# Design review: a nanobody against a PepSY domain-containing protein

A methionine on a helix of the target, a PepSY domain-containing protein, offered a nonpolar foothold in a largely polar site. CDR1 and CDR3 of the starting nanobody met over it. All structures and outcomes here were computed rather than measured, so every statement about binding is a prediction.

Target sequence: MKLTPLLLLIPLLSGAALADPQCTQADKSKWMSEADAQQQIKAMGYDIKKFKVTKTNCYEIYGWDKEKRKVEIYFDPTDLKKVKEEIDE

Starting nanobody: DVQLVESGGGLVQAGGSLRLSCAASGFTVSSYPMYWGRQAPGKGREWVSGISPVTGDAAYASSVKGRFTISRDNAKNTLYLQMNNLKPEDTALYYCAKQSLTIGRFNYWGQGTQVTVSS

Predicted starting complex, target first:
């Protein structure tokens, strides 16, 4: 019997590769407010469906870019530097 | 090279007005999200107002909404902040910034211009 663990390739479809990045270790006093961050993110050209604060100190959005592509983006809450971006084609 | 040079700060009485300018070089102001921020002594940086690329849609922090107006002059490649009805709590170093759209790239900001509002 060839024990073909290929059936266990399903874990490659898991969200494990989608672990949240670390964005900042800065004290929360240095973060943009969630309201101000969302206004600036919209000014960057994003339409925000969902906004979250991650346990890894990121501002995360789900939404659409200006080309109407679905995006998931992690921002550093101190300056809105993009830390990670996934675009659904 | 990206450069941002702020000007127009100064000392003004409460209730007064100032117009800040941010002359940009090394990029086209209308092609990037731009914003004004400020930093009061002993405090962190605070976002004040942003302007979207192309359309020029503006957004404002609640503390300045209705008093401040962001704008740009694309021919001069310059960003402005008109500040009306100034209050002592508006006292800060004001800086403009080019919002990076590139993963891992920091924003660029200028050295800032001091605004001091006396009571």
């Amino acid at each position: 019997m060839k024990l073909t663990p290929l059936l266990l390739l399903i874990p490659l479809l898991s969200g494990a590769a989608l672990a949240d990045p670390q964005c900042t270790q800065a004290d929360k006093s240095k973060w943009m407010s969630e309201a101000d961050a969302q206004q600036q993110i919209k000014a960057m050209g994003y339409d925000i469906k969902k906004f979250k604060v991650t346990k890894t100190n990121c501002y995360e959005i789900y939404g659409w870019d200006k080309e109407k592509r679905k995006v998931e983006i992690y921002f550093d809450p101190t300056d809105l530097k993009k830390v990670k971006e996934e675009i659904d084609e | 090279d990206v450069q941002l040079v702020e000007s127009g700060g100064g000392l003004v009485q409460a209730g007064g007005s100032l117009r800040l300018s941010c002359a940009a070089s090394g990029f086209t102001v209308s092609s990037y999200p731009m914003y004004w921020g400020r930093q009061a002594p002993g405090k962190g940086r605070e976002w004040v107002s942003g302007i979207s690329p192309v359309t020029g849609d503006a957004a404002y922090a609640s503390s300045v909404k209705g008093r401040f107006t962001i704008s740009r002059d694309n021919a001069k490649n310059t960003l402005y902040l008109q500040m009306n009805n100034l209050k002592p709590e508006d006292t800060a170093l004001y800086y403009c910034a080019k919002q990076s759209l590139t993963i891992g790239r920091f924003n660029y900001w200028g050295q800032g211009t001091q605004v001091t509002v006396s009571s």

Numbering runs sequentially along each chain and follows no antibody scheme. The methionine, M44, shared its helix with D36, Q39, Q40 and A43. The binder's framework residue W47 lay across target M32, D36, Q39 and Q40, while CDR3 reached the stretch from D79 to E85. Each variant was made from the working design, meaning the best one up to that point, and compared with it.

## The loops around the target helix

With P53E, the modelled complex seemed far more loosely bound than the starting one. P53, in CDR2, had only grazed target A43, yet the glutamate variant had no reliable pose. So small a contact does not explain the loss. Proline may have held the loop in shape, or a charge may have been unwelcome beside the helix.

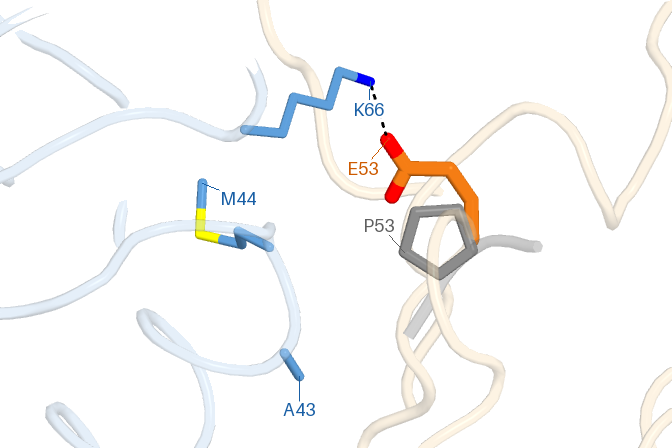
P53E near target A43, M44 and K66, with the old side chain in gray, the new one in orange and target residues in blue. Dashes in these pictures mark polar contacts in a single prediction; a bond that most other predictions lack is treated as absent in the text.

Introducing L101D into CDR3 raised the binder's predicted affinity, and this variant became the working design. The leucine had rested against target M44 and used its backbone to hydrogen-bond to K82. Aspartate kept that bond and gave up the M44 contact, while binder Q99 gained a hydrogen bond to the backbone of target D79. A negative charge plausibly suited the nearby lysine, although this model showed no salt bridge between them.

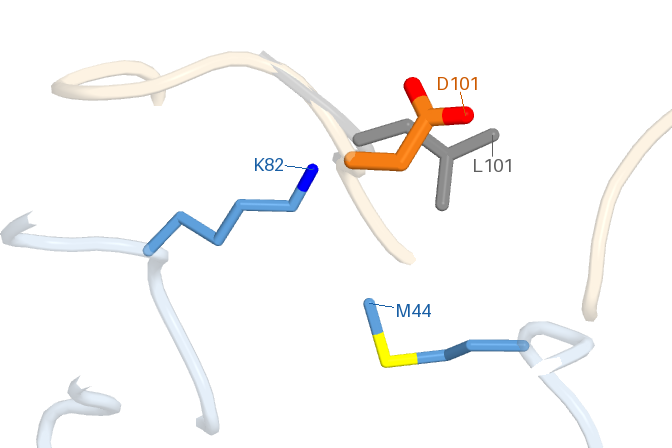
L101D with target M44 and K82.

Per the model, binding after Y35S moved sharply downward from the working design. The CDR1 tyrosine had lain against target Q40, whereas serine made no consistent contact. Binder Q99 also lost its hydrogen bonds to Q40 and D79, and binder I103 left target E85. A new backbone hydrogen bond from binder S62 to target D36 did not compensate. The ring probably helped seat CDR3 as well as covering Q40.

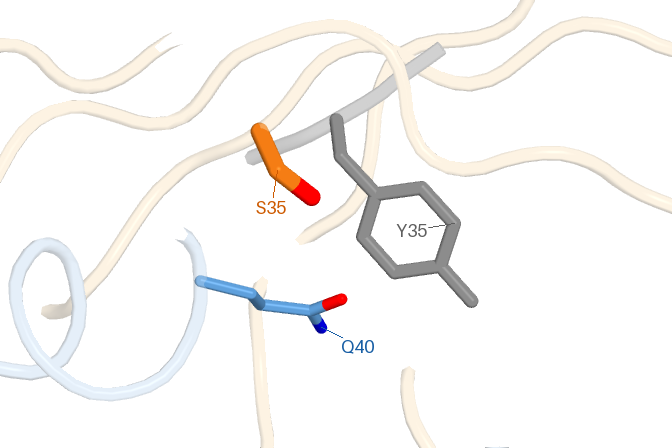
Y35S with target Q40.

## CDR3 along the target's loop and strand

With I103N, the predicted complex looked much less tightly bound. The CDR3 isoleucine had leaned on target K82 and E85, and the asparagine variant could not be placed with confidence. Lysine and glutamate carry their charges on hydrocarbon stems, which likely suited a nonpolar neighbour better than a short amide.

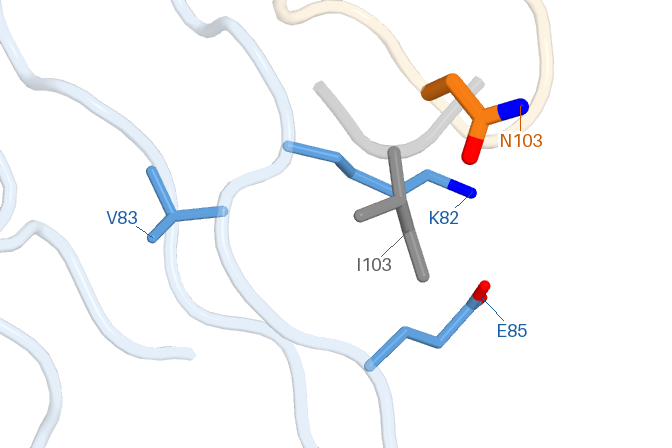
I103N laid onto the earlier pose, with target K82, V83 and E85.

Introducing Q99L greatly lowered the computed affinity. In CDR3, Q99 had linked both parts of the site, touching target M44 and hydrogen-bonding to Q40 and to the backbone of D79 and L80. Leucine gave no dependable pose. It is similar in size, so the missing amide was the likely cause.

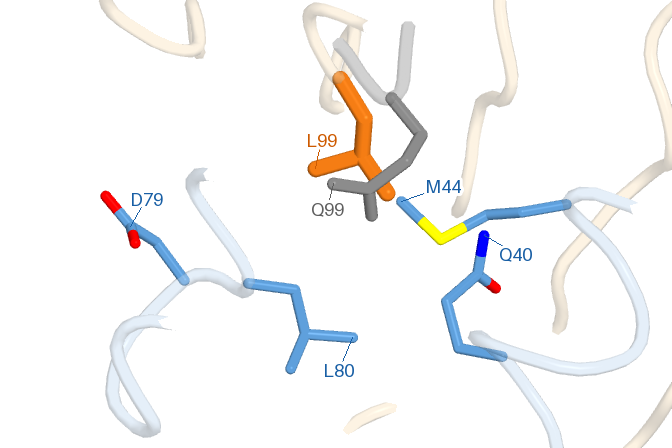
Q99L among target Q40, M44, D79 and L80.

Modelled binding moved upward after F106R, and the edit joined L101D in the working design. The CDR3 phenylalanine had rested on target K81. Arginine preserved that contact and added salt bridges to target D76 and D79. It also brought a positive charge close to K81, but attraction to the aspartates apparently outweighed the repulsion.

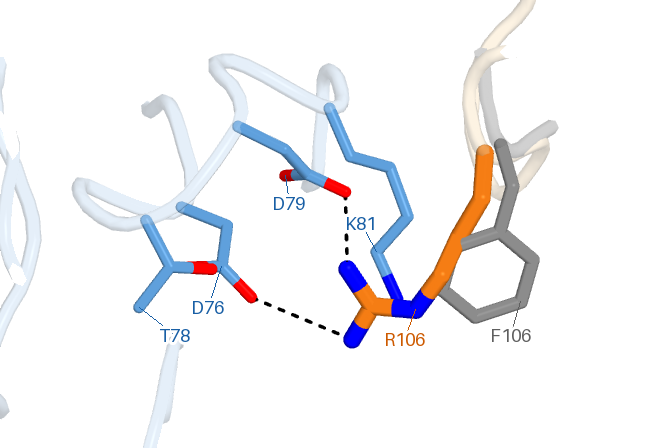
F106R with target D76, T78, D79 and K81.

## The helix face from Q39 to M44

With S52F, the complex was predicted to be far more loosely bound. Both the CDR2 serine and its replacement touched target A43, so the ring found no new partner, and binder Q99 lost its bond to the D79 backbone. The added bulk may have shifted the binder enough to disturb CDR3.

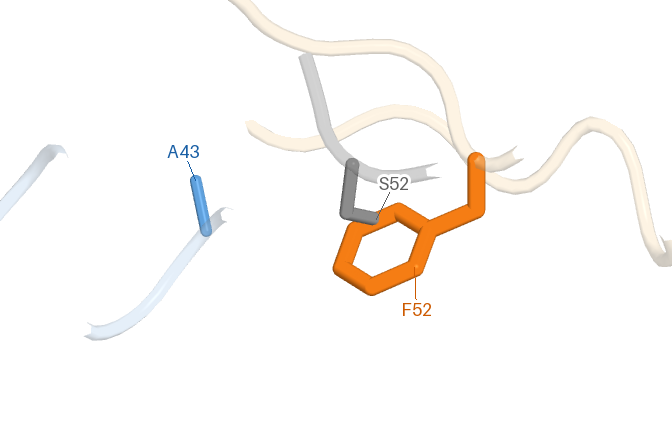
S52F beside target A43.

Putting Q99D into the binder cut its expected affinity steeply. In the working design, the glutamine touched target M44 and bonded to Q40 and the D79 backbone. With aspartate, no trustworthy pose emerged. Its side chain is shorter and, when charged, cannot donate a hydrogen bond to a backbone carbonyl, and either difference could have mattered.

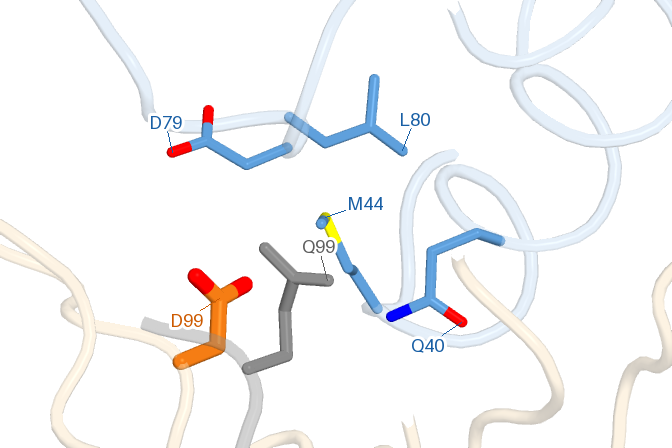
Q99D among target Q40, M44, D79 and L80.

In the model, binding after S52V fell far below that of the working design. Valine still met target A43, but binder Y60 lost its backbone hydrogen bond to Q39, Q99 its bond to D79, and R106 its packing against K81. Since even this modest enlargement fared badly, position 52 seemed to need serine's small size, its polarity or both.

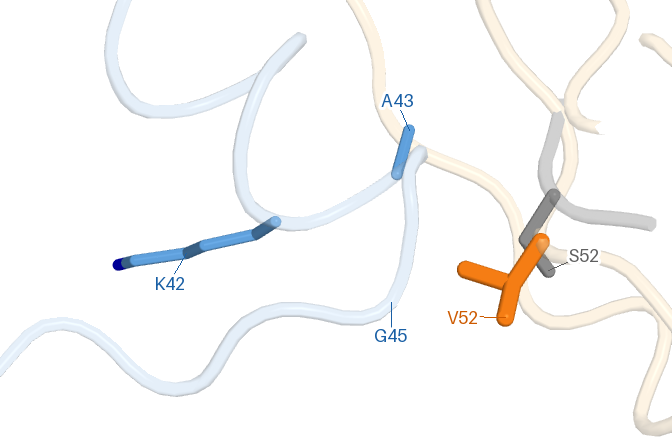
S52V with target K42, A43 and G45.

With Q99R, the computed complex appeared much more weakly held. No convincing pose replaced the glutamine's contacts with target Q40, M44 and D79. Arginine can donate hydrogen bonds, but its length and charge probably fitted poorly between the target's helix and loop.

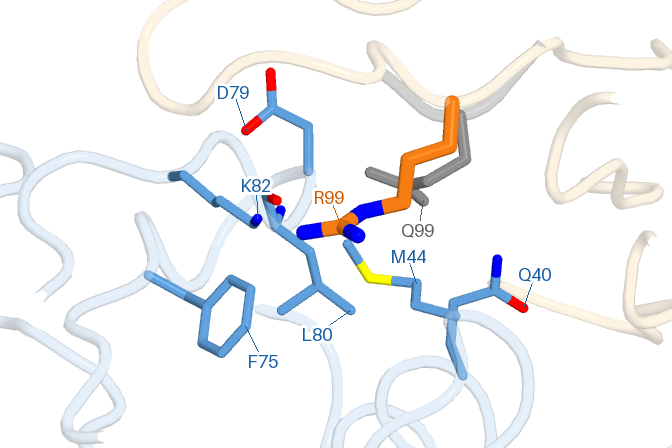
Q99R laid onto the earlier pose, with target Q40, M44, F75, D79, L80 and K82.

Introducing Q99E lowered the predicted affinity severely and left the pose uncertain. Glutamate has almost the shape of glutamine, but exchanges the amide NH2 for a charged oxygen. This suggested that reaching target Q40, M44 and D79 was not enough, and that the side chain also had to be neutral, a hydrogen-bond donor or both.

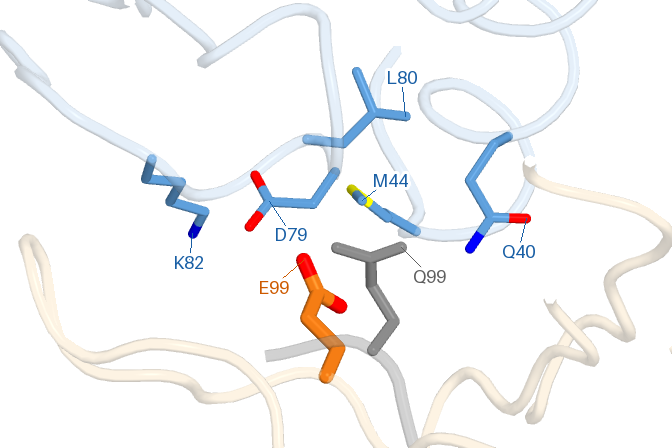
Q99E with target Q40, M44, D79, L80 and K82.

Computed binding dropped a long way after P33N. The CDR1 proline had sat against target M44, and the asparagine variant settled into no clear arrangement. Proline offers a nonpolar ring and a constrained backbone, and losing either could account for the result.

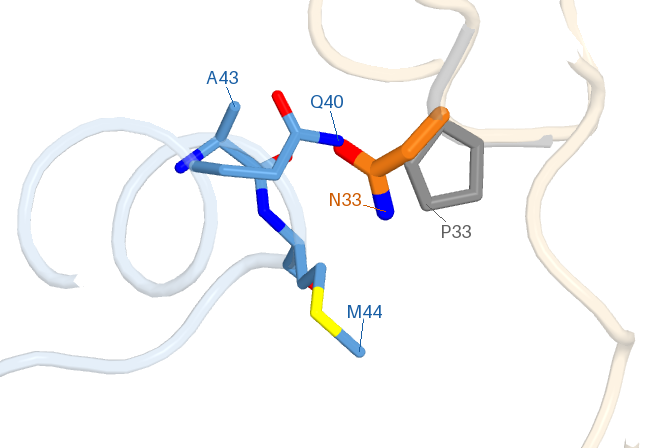
P33N laid onto the earlier pose, with target Q40, A43 and M44.

With A59G, the modelled complex seemed more tightly bound, and the edit was carried forward with L101D+F106R. The CDR2 alanine had pressed against target Q39, which glycine only brushed. Reduced contact does not itself explain a gain. Removing the methyl group may have let the neighbouring backbone settle more comfortably against the helix.

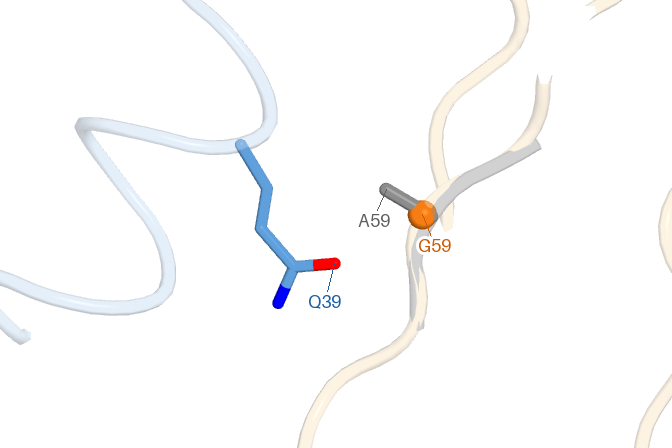
A59G beside target Q39, with the old binder laid onto the new pose.

## CDR3 and the target backbone

Introducing G104A sharply reduced the expected affinity. The glycine had formed a backbone-to-backbone hydrogen bond with target K82. Alanine lost it and merely skimmed K81, and a new contact between binder I103 and target K84 did not make up the difference. The backbone pairing probably required a conformation or a close approach that a methyl group hindered.

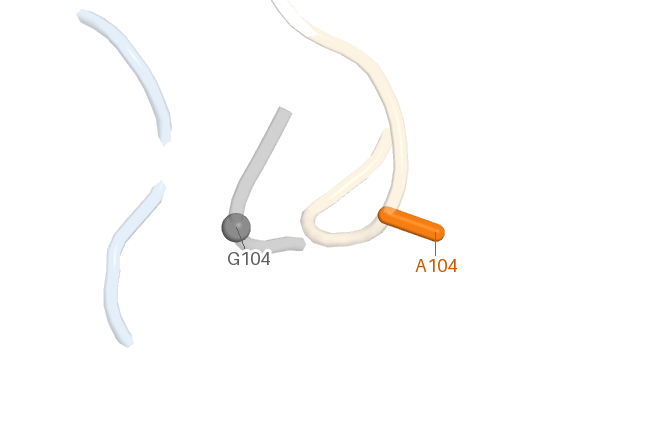
G104A in close-up, with no target residue near enough to be drawn.

Per the model, binding after Q99T moved steeply downward. Glutamine in the working design touched target M44 and bonded to Q40 and the backbone of D79 and L80, while threonine yielded no reliable pose. Although neutral and polar, threonine is short and branched, and it likely could not span the same gap.

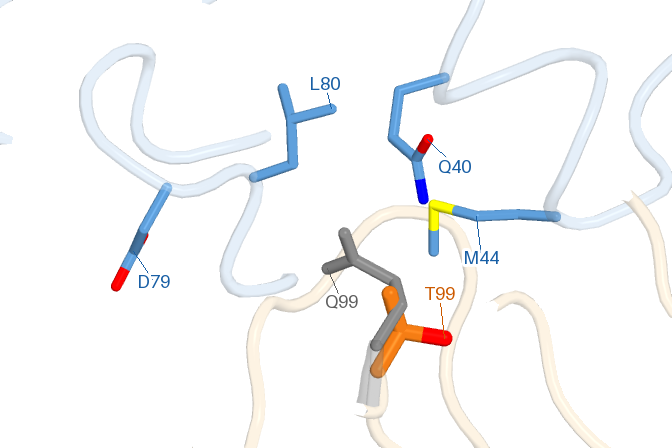
Q99T laid onto the earlier pose, with target Q40, M44, D79 and L80.

With N107L, the predicted complex seemed far looser. The CDR3 asparagine had hydrogen-bonded to the backbone of target D79, and the leucine variant could not be confidently positioned. As at position 99, a hydrocarbon of similar size was apparently no substitute for an amide facing the target backbone.

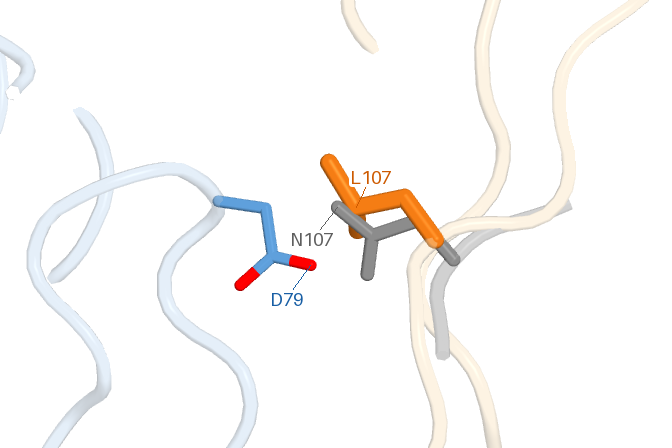
N107L laid onto the earlier pose, with target D79.

## The interface as a whole

The best design was L101D+F106R+A59G, which had a confidently modelled interface and was predicted to bind far better than the start.

Final nanobody: DVQLVESGGGLVQAGGSLRLSCAASGFTVSSYPMYWGRQAPGKGREWVSGISPVTGDAGYASSVKGRFTISRDNAKNTLYLQMNNLKPEDTALYYCAKQSDTIGRRNYWGQGTQVTVSS

Some contacts differed from those seen when the edits were first made. In the final model, binder D101 touched target M44 and Y46, hydrogen-bonded to Y46, and formed a salt bridge with K82 alongside its backbone bond. Binder R106 still lay against K81, but its salt bridges were absent, which made them a less certain explanation for its benefit.

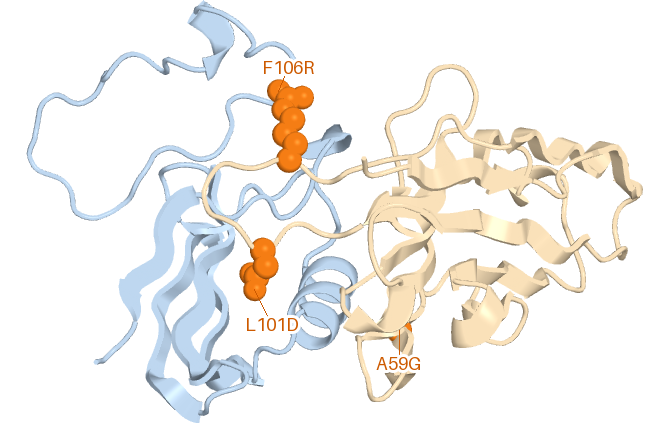
The final complex, with the target in pale blue, the binder in pale orange and side chains that differ from the start as orange spheres.

Along the target helix, the predictions favored a binder with proline at 33 against M44, tyrosine at 35 against Q40, a small serine at 52 beside A43 and glycine at 59 near Q39. Proline was also preferred to glutamate at 53. Framework W47 and Y60 made the same contacts in the first and final designs, but were never varied.

In CDR3, they favored glutamine at 99 to link the target's helix and loop, asparagine at 107 and glycine at 104 to bond with its backbone, and nonpolar isoleucine at 103. Charge was favored where the target offered the opposite charge nearby, with aspartate at 101 near K82 and arginine at 106 near D76 and D79. The predictions argued against larger nonpolar residues at 52, small polar replacements at 33, 35 or 103, even a methyl group at 104, and giving up the amide at 99 or 107.